User: The target is large ribosomal subunit protein bL21 from the Microgenomates group.

Target sequence: MKYAIIATSGTQYKIEENQIITVDKLEGEKDSTGKITSILLVVDDDKIEIGNPTVKNATVEYQIINQYQGDKVRVSKFKAKSRYRKTMGFRAQLTDIKIIKINL

Starting nanobody, numbered sequentially: EVQLAESGGGLVEPGGSLRLSCAASGRISSIWAMGWGRQAPGKQRELVATILDNGRTGYVDSVKGRFTISRDNAKNTVYLQMNSLKPEDTAVYYCNALYFLTRSRMDDSWGQGTQVTVSS

Predicted starting complex, target first:
């Protein structure tokens, strides 16, 4: 089984070919394709390739499935008139991607 | 949320051996991989060995055949046996853990480091 650890958007993900994962926003329109080169580790049936800091010549191709905002995070806030309460929302910008191919 | 404590560094002559230890605590059930990195003066830290949760190991070419990573699951401890040490192996060695935050999203932890000096 082939899988990889990728670094994108300031975090890391374990991914496999044909998997759909949610990551922090990547640029691009729905159905467009992209390439990730920041591959920290690749595991294949026969070997493990460690990046230094990235695995040389490795790439991950993906297709954008969806661009959306995540669930609203509620923040409660009290004004000087204590009977007033305002709920404020914060939504992460998210991208669903399908992993097309892990190239070594 | 994973804490790492390294030990075993020191001064050794070229050709000598050292064994490093790293004990993990905290969120240990989420650990997917542990390993060792090193940073020589003026250089970037580089990962040199890793051991996965299934026991598979990986090494960078510069240490293959000389370094061996192993794990004692009962103690949540990984070891780096370093043989045939060379002056270019001189560095601060850091333990590393890669652990799941969610099903796919991961984070890493690094220890404080232990000095290895290979010198006559």
């Amino acid at each position: 089984m082939k899988y990889a650890i990728i670094a994108t958007s300031g975090t890391q993900y374990k991914i496999e070919e044909n998997q759909i994962i949610t990551v922090d926003k990547l640029e691009g329109e729905k159905d467009s394709t992209g390439k990730i080169t920041s591959i920290l580790l690749v595991v294949d049936d026969d070997k493990i390739e460690i990046g230094n800091p990235t695995v040389k010549n490795a790439t991950v191709e993906y297709q954008i499935i969806n661009q959306y905002q995540g669930d609203k995070v509620r923040v409660s806030k009290f004004k000087a008139k204590s009977r007033y309460r305002k709920t404020m929302g914060f939504r992460a910008q998210l991208t669903d991607i399908k992993i097309i191919k892990i190239n070594l | 949320e994973v804490q790492l404590a390294e030990s075993g560094g020191g001064l050794v002559e070229p050709g000598g051996s050292l064994r490093l230890s790293c004990a993990a605590s905290g969120r240990i059930s989420s650990i997917w991989a542990m390993g060792w990195g090193r940073q020589a003066p003026g250089k970037q830290r580089e990962l040199v060995a890793t051991i996965l949760d299934n026991g598979r190991t990986g090494y960078v070419d510069s240490v293959k055949g000389r370094f061996t990573i192993s794990r004692d699951n009962a103690k949540n401890t990984v070891y780096l046996q370093m043989n045939s040490l060379k002056p270019e192996d001189t560095a601060v060695y850091y333990c590393n853990a890669l652990y799941f935050l969610t099903r796919s999203r991961m984070d890493d932890s690094w220890g404080q480091g232990t000095q290895v000096t290979v010198s006559s």

Model: All structures and binding effects described here are computed predictions, not measurements.

User: What does Asp107Gly do?

Model: It is predicted to improve binding and becomes the parent sequence. Asp107 in CDR3 only grazes the target's Gln12, glycine makes no lasting contact, and binder Leu98 loses its packing on target Ile5. The contacts don't explain the gain, though shedding a charge or freeing the backbone might.

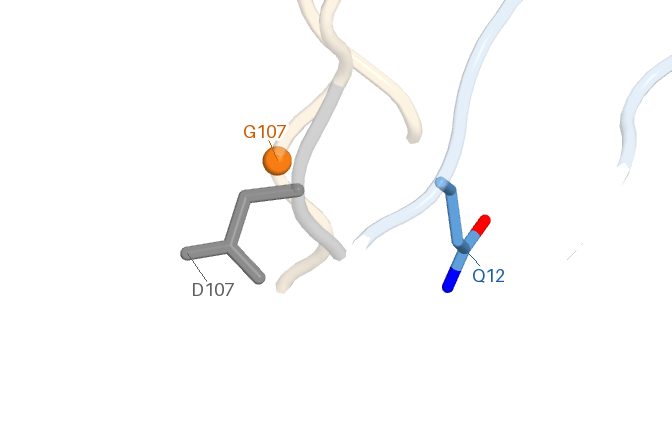
Asp107Gly beside target Gln12, with the old side chain gray, the new one orange and target residues blue. In every panel, a dashed line is a polar contact in that particular model; some don't hold up in repeat predictions, and the text doesn't count them.

User: What about Leu52His?

Model: This design ranks far worse, so Leu52 stays. That CDR2 leucine rests against the target's Val43 and Ile48, and with histidine no reliable complex is predicted. A polar ring probably suits this aliphatic patch poorly.

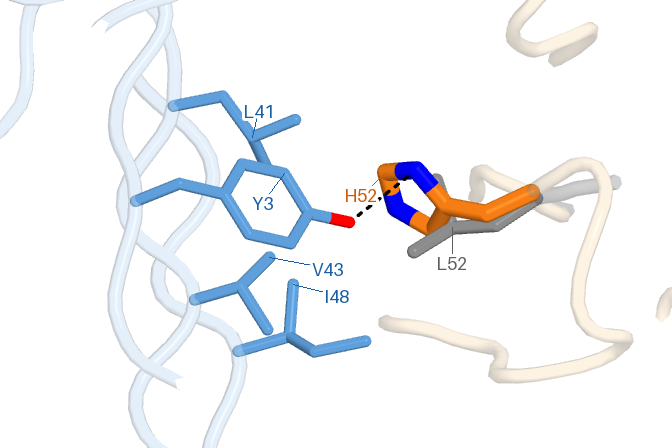
Leu52His with target Tyr3, Leu41, Val43 and Ile48.

User: And Thr50Leu/Phe100Tyr?

Model: The pair ranks better, and both are carried forward. In CDR2, Thr50 reaches only the target's Ile50, while the longer, nonpolar leucine also covers Leu41 and Ile48. In CDR3, Tyr100 keeps phenylalanine's packing on target Lys14 and adds a hydrogen bond to it. Binder Leu98 regains target Ile5, while binder Asp108 loses a hydrogen bond to target Gln12. Either substitution could account for the gain.

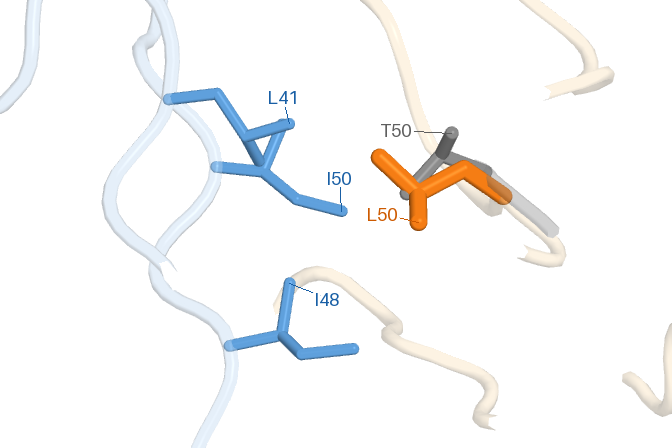
Thr50Leu with target Leu41, Ile48 and Ile50.

User: How does Arg105Lys fare?

Model: It ranks about the same, and arginine is retained. Both side chains lie against the target's Thr11 and Tyr13, so another long, positively charged residue seems able to fill this CDR3 position.

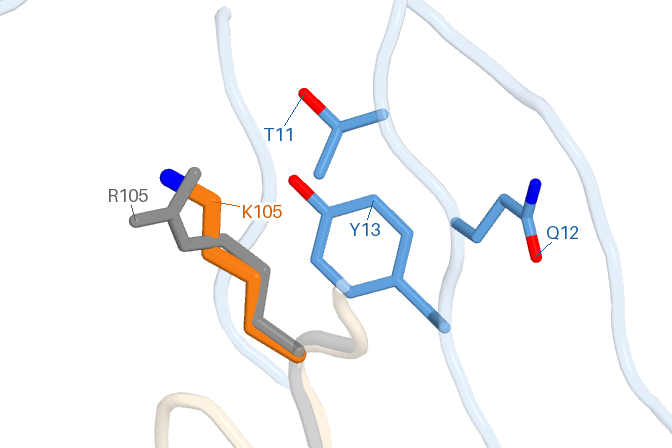
Arg105Lys with target Thr11, Gln12 and Tyr13.

User: What happens with Leu50Asn/Tyr59Phe/Asp108Glu?

Model: These are predicted to impair binding and are dropped. Asn50 keeps the target's Ile50 but gives up Leu41 and Ile48. Binder position 59 hardly meets the target with either ring, and Glu108 gains a hydrogen bond to target Gln12. A polar amide on the hydrophobic patch is the likeliest cost, though it isn't tested alone.

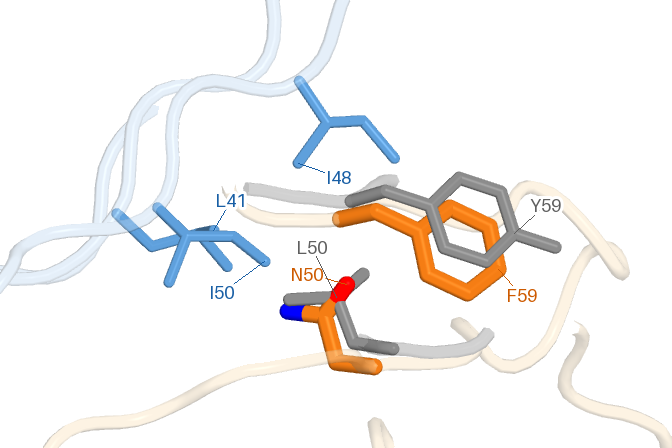
Leu50Asn and Tyr59Phe with target Leu41, Ile48 and Ile50.

User: And Trp32Tyr/Tyr100Phe/Met106Leu?

Model: The design ranks worse, leaving the parent sequence unchanged. In CDR1, Trp32 covers the target's Tyr3, Ile5, Lys14 and Leu41. Tyrosine adds a hydrogen bond to Tyr3 but loses Ile5 and Leu41. Phe100 cannot hydrogen-bond to target Lys14, and Leu106 keeps its backbone bond to target Gln12 but trades Tyr13 and Lys14 for Ile5. Binder Leu50 and Leu98 also lose packing, so no single cause stands out.

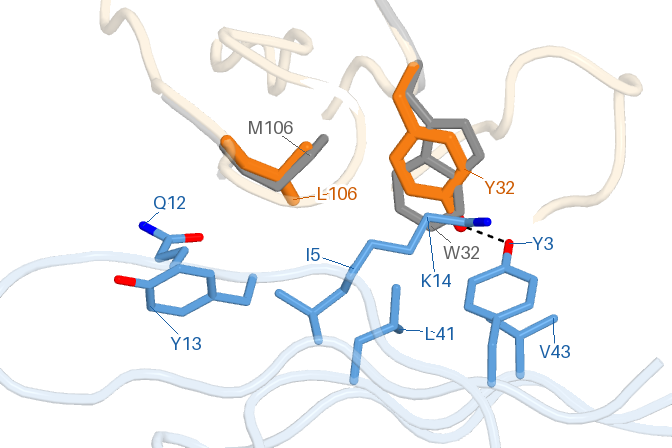
Trp32Tyr and Met106Leu with target Tyr3, Ile5, Gln12, Tyr13, Lys14, Leu41 and Val43.

User: What does Arg56Leu do?

Model: Predicted binding is essentially unchanged, and the substitution is not kept. Arg56 in CDR2 hydrogen-bonds to the backbone of target Asp44 and leans on Ile48. Leucine loses the bond but packs against target Asp46 and Ile48, suggesting that a positive charge is dispensable beside this acidic loop.

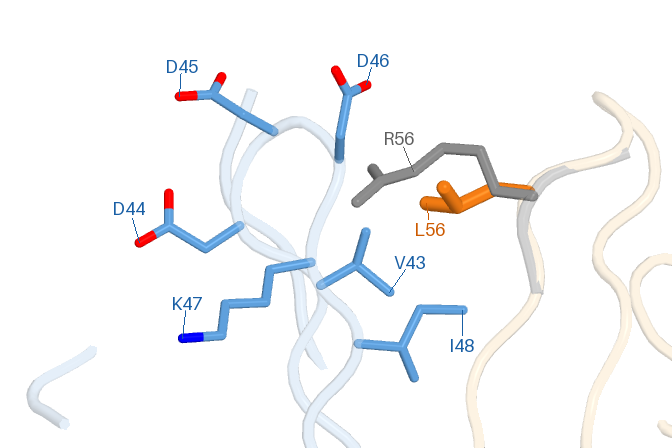
Arg56Leu with target residues Val43 through Ile48.

User: What about Trp32Leu/Arg56Asn/Asp108Glu?

Model: Together they are predicted to improve binding, giving a new parent sequence. Leu32 keeps only target Tyr3 from tryptophan's broad footprint. Asn56 bonds to the backbone of target Asp45 instead of Asp44 and leaves Ile48, while the longer Glu108 reaches target Gln12 with a hydrogen bond. Credit can't be assigned, especially as Glu108 also appears in an earlier design that ranks worse, but tryptophan's bulk is evidently not required.

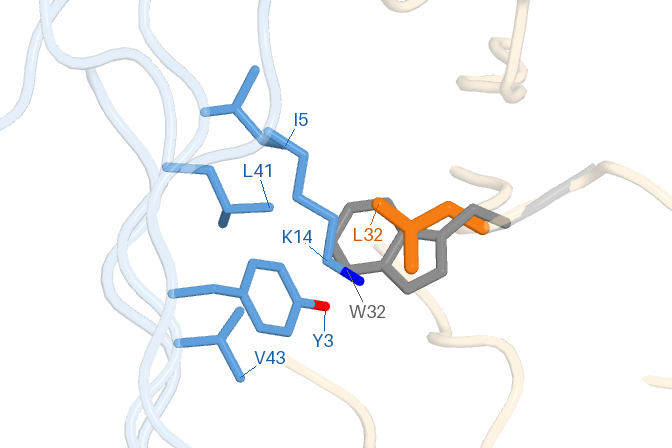
Trp32Leu with target Tyr3, Ile5, Lys14, Leu41 and Val43.

User: How about Leu50Thr/Asn56Leu/Met106Leu?

Model: The ranking barely moves, and none is adopted. Thr50 retreats to the target's Ile50 alone, and Leu56 swaps a hydrogen bond for packing on target Asp46 and Ile48. Leu106 keeps methionine's contacts this time and adds target Ile5. Binder Leu32 shifts from target Tyr3 to Lys14, and binder Val60 loses target Ile50. Gains may offset losses, or leucine at 50 may matter less than its contacts suggest.

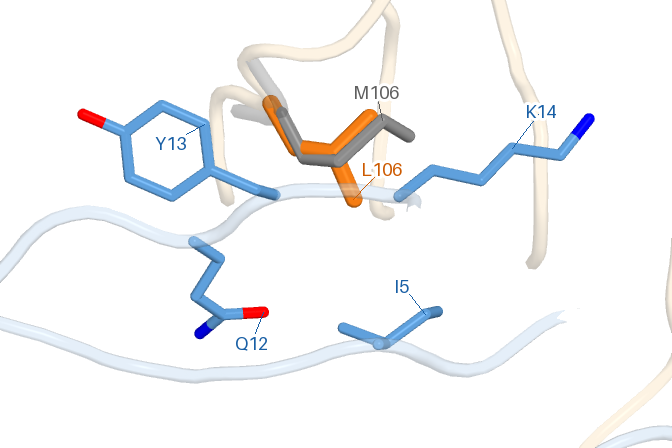
Met106Leu with target Ile5, Gln12, Tyr13 and Lys14.

User: And Leu50Ile/Leu52Ile/Asn56Leu?

Model: This ranks level with the parent sequence, which stays. Each isoleucine reproduces leucine's contacts, binder position 50 with target Leu41, Ile48 and Ile50, and position 52 with target Val43 and Ile48. Leu56 again trades its hydrogen bond for packing. The patch appears to accept either branching pattern in aliphatic side chains of this size.

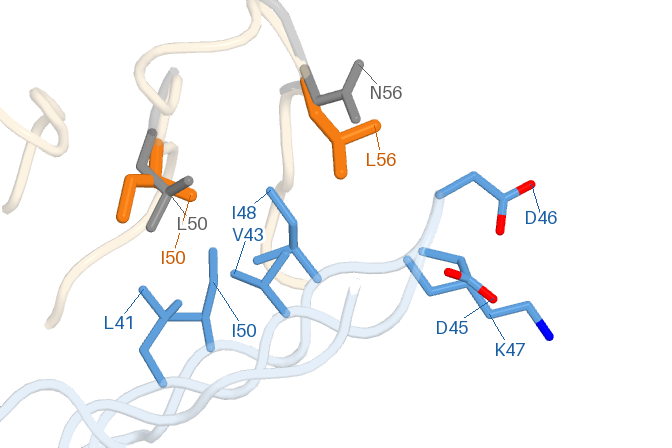
Leu50Ile and Asn56Leu with target Leu41, Val43, Asp45 through Ile48, and Ile50.

User: What comes of Thr57Ile/Gly58Phe/Arg105Leu?

Model: They are predicted to impair binding severely and are discarded, with no dependable binding mode found. In the current parent sequence, Arg105 packs against and hydrogen-bonds to target Thr11 and Tyr13, and forms a salt bridge with Asp24. Leucine cannot supply those polar interactions. Binder Thr57 and Gly58 only skim target Ile48, but a ring replacing glycine could also crowd the interface or distort CDR2.

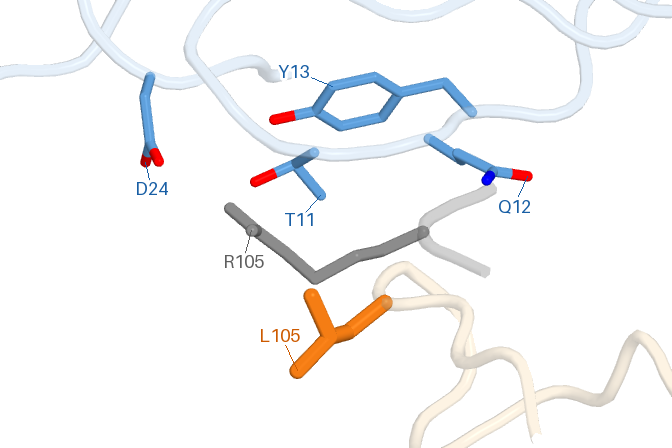
Arg105Leu overlaid on the parent's pose, with target Thr11, Gln12, Tyr13 and Asp24.

User: What does Asn56Gly do?

Model: It makes no appreciable difference to predicted binding, and Asn56 remains. The bond to target Asp45's backbone disappears, and binder Leu50 loses target Ile48. With arginine, leucine, asparagine and glycine all tolerated, this side chain seems to contribute little.

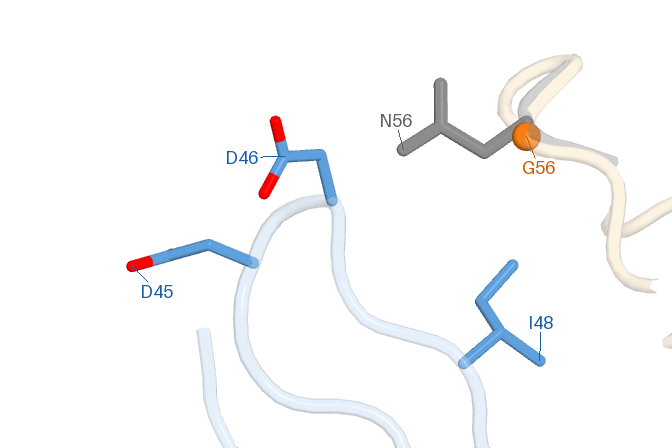
Asn56Gly with target Asp45, Asp46 and Ile48.

User: And Thr57His?

Model: It ranks much the same and is set aside. Both residues merely brush target Ile48, so a larger side chain at this edge of CDR2 seems to gain and cost little.

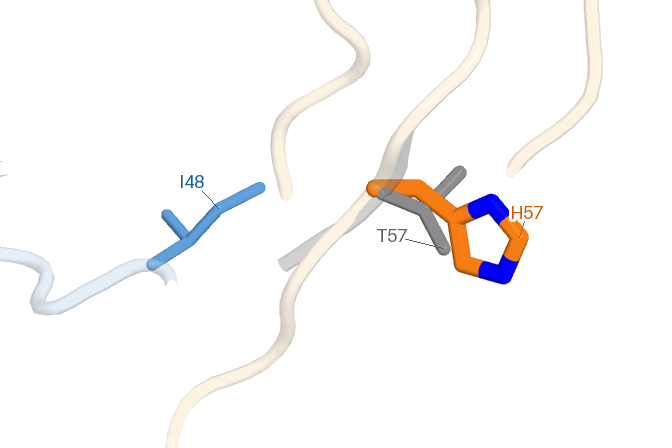
Thr57His beside target Ile48.

User: How does Met106Gln fare?

Model: It ranks far worse, so methionine stays. Met106 pairs backbone to backbone with target Gln12 and packs along Gln12, Tyr13 and Lys14. Glutamine is similar in length, yet gives no convincing complex. Since leucine can be tolerated here, the position probably needs a nonpolar side chain.

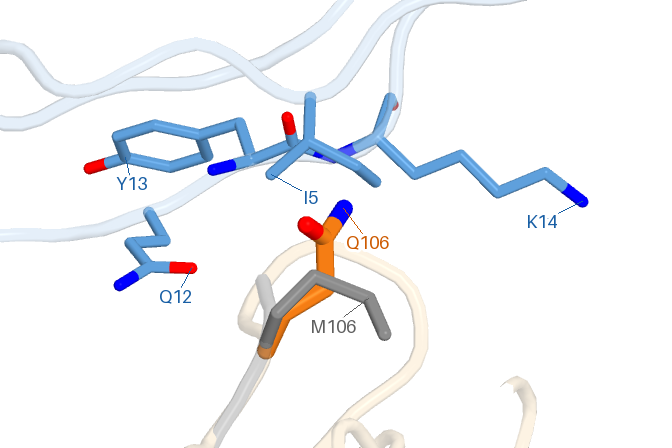
Met106Gln overlaid on the parent's pose, with target Ile5, Gln12, Tyr13 and Lys14.

User: What about Ser104Ala?

Model: Predicted binding holds steady, and serine is kept. Alanine loses the hydrogen bond to target Gln19 but preserves the backbone bond to Lys14 and the packing on Ile21. The serine hydroxyl therefore looks dispensable.

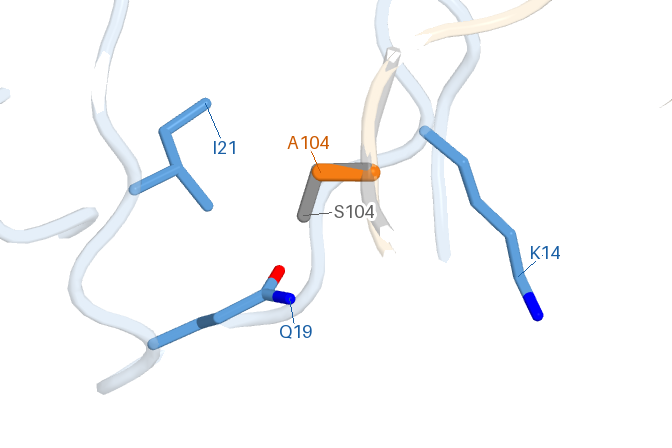
Ser104Ala with target Lys14, Gln19 and Ile21.

User: And Thr57Ser/Tyr59His?

Model: The design ranks alongside the parent sequence and doesn't replace it. Before and after, binder positions 57 and 59 only graze target Ile48 and Ile50, respectively. Binder Asn56 loses its bond to target Asp45, at no apparent cost.

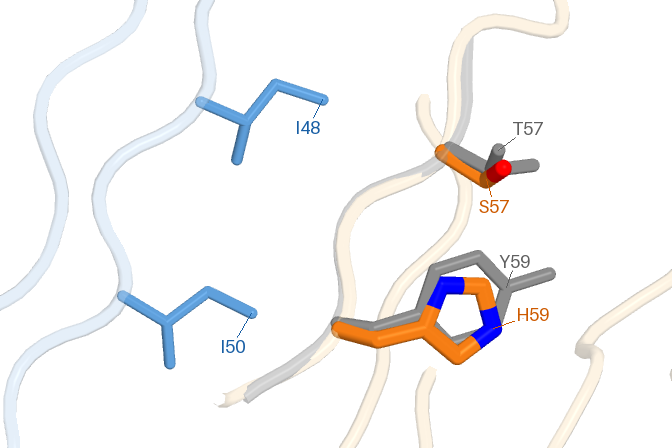
Thr57Ser and Tyr59His with target Ile48 and Ile50.

User: What happens with Leu32Val/Leu52Phe?

Model: A large loss of binding is predicted, with no trustworthy pose, and both leucines stay. Valine may be too short to reach target Tyr3, or phenylalanine too bulky against target Val43 and Ile48. The similar result with histidine casts suspicion on a ring at position 52, but the two substitutions aren't separated.

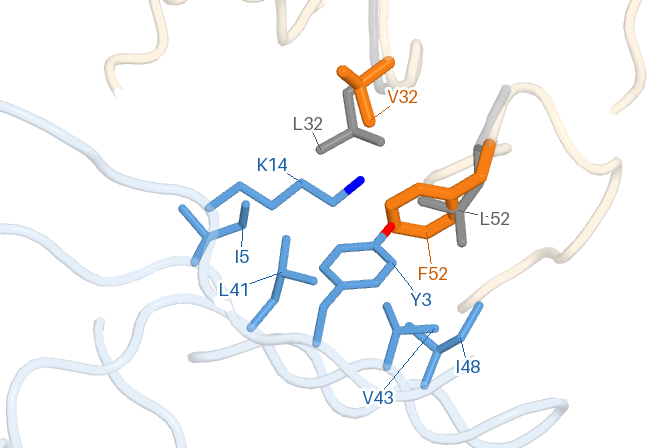
Leu32Val and Leu52Phe with target Tyr3, Ile5, Lys14, Leu41, Val43 and Ile48.

User: And Leu98Pro?

Model: This ranks far worse and is not kept, as no reliable complex emerges. Leu98 packs on target Ile5, but an earlier design improves while losing that contact. Proline's restricted backbone and missing amide hydrogen more likely disturb the base of CDR3.

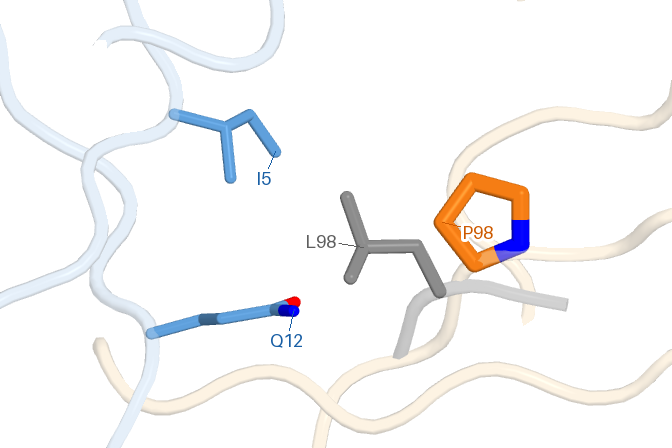
Leu98Pro with target Ile5 and Gln12.

User: Which design is best overall?

Model: The one carrying Trp32Leu/Thr50Leu/Arg56Asn/Phe100Tyr/Asp107Gly/Asp108Glu ranks far better than the start, and its interface is predicted with confidence.

Its sequence: EVQLAESGGGLVEPGGSLRLSCAASGRISSILAMGWGRQAPGKQRELVALILDNGNTGYVDSVKGRFTISRDNAKNTVYLQMNSLKPEDTAVYYCNALYYLTRSRMGESWGQGTQVTVSS

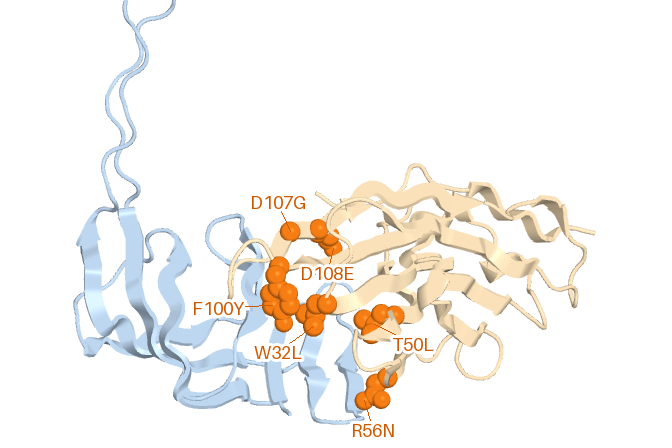
The final complex, with the target pale blue, the binder pale orange and side chains that differ from the start as orange spheres.

User: What does this target want from a binder?

Model: The predictions favor covering two areas. One is the hydrophobic patch of target Leu41, Val43, Ile48 and Ile50, which suits leucine or isoleucine at binder positions 50 and 52. Framework Leu47 and Val60 also rest on target Ile50, and binder Glu46 hydrogen-bonds to target Asn52.

The other is the target strand from Thr11 to Lys14, which pairs with the CDR3 backbone at 104 and 106. The favored side chains are small at 104, long and positive at 105, and nonpolar at 106. The best design also has Gly107, with Tyr100 and Glu108 hydrogen-bonding to target Lys14 and Gln12, and Leu32 and Leu98 against target Tyr3 and Ile5. Binder positions 56, 57 and 59 appear permissive.

The predictions argue most clearly against His52, Gln106 and Pro98 in the binder. Asn50, Phe52, Val32, Phe58 and Leu105 are also suspect, though each is seen only alongside other substitutions.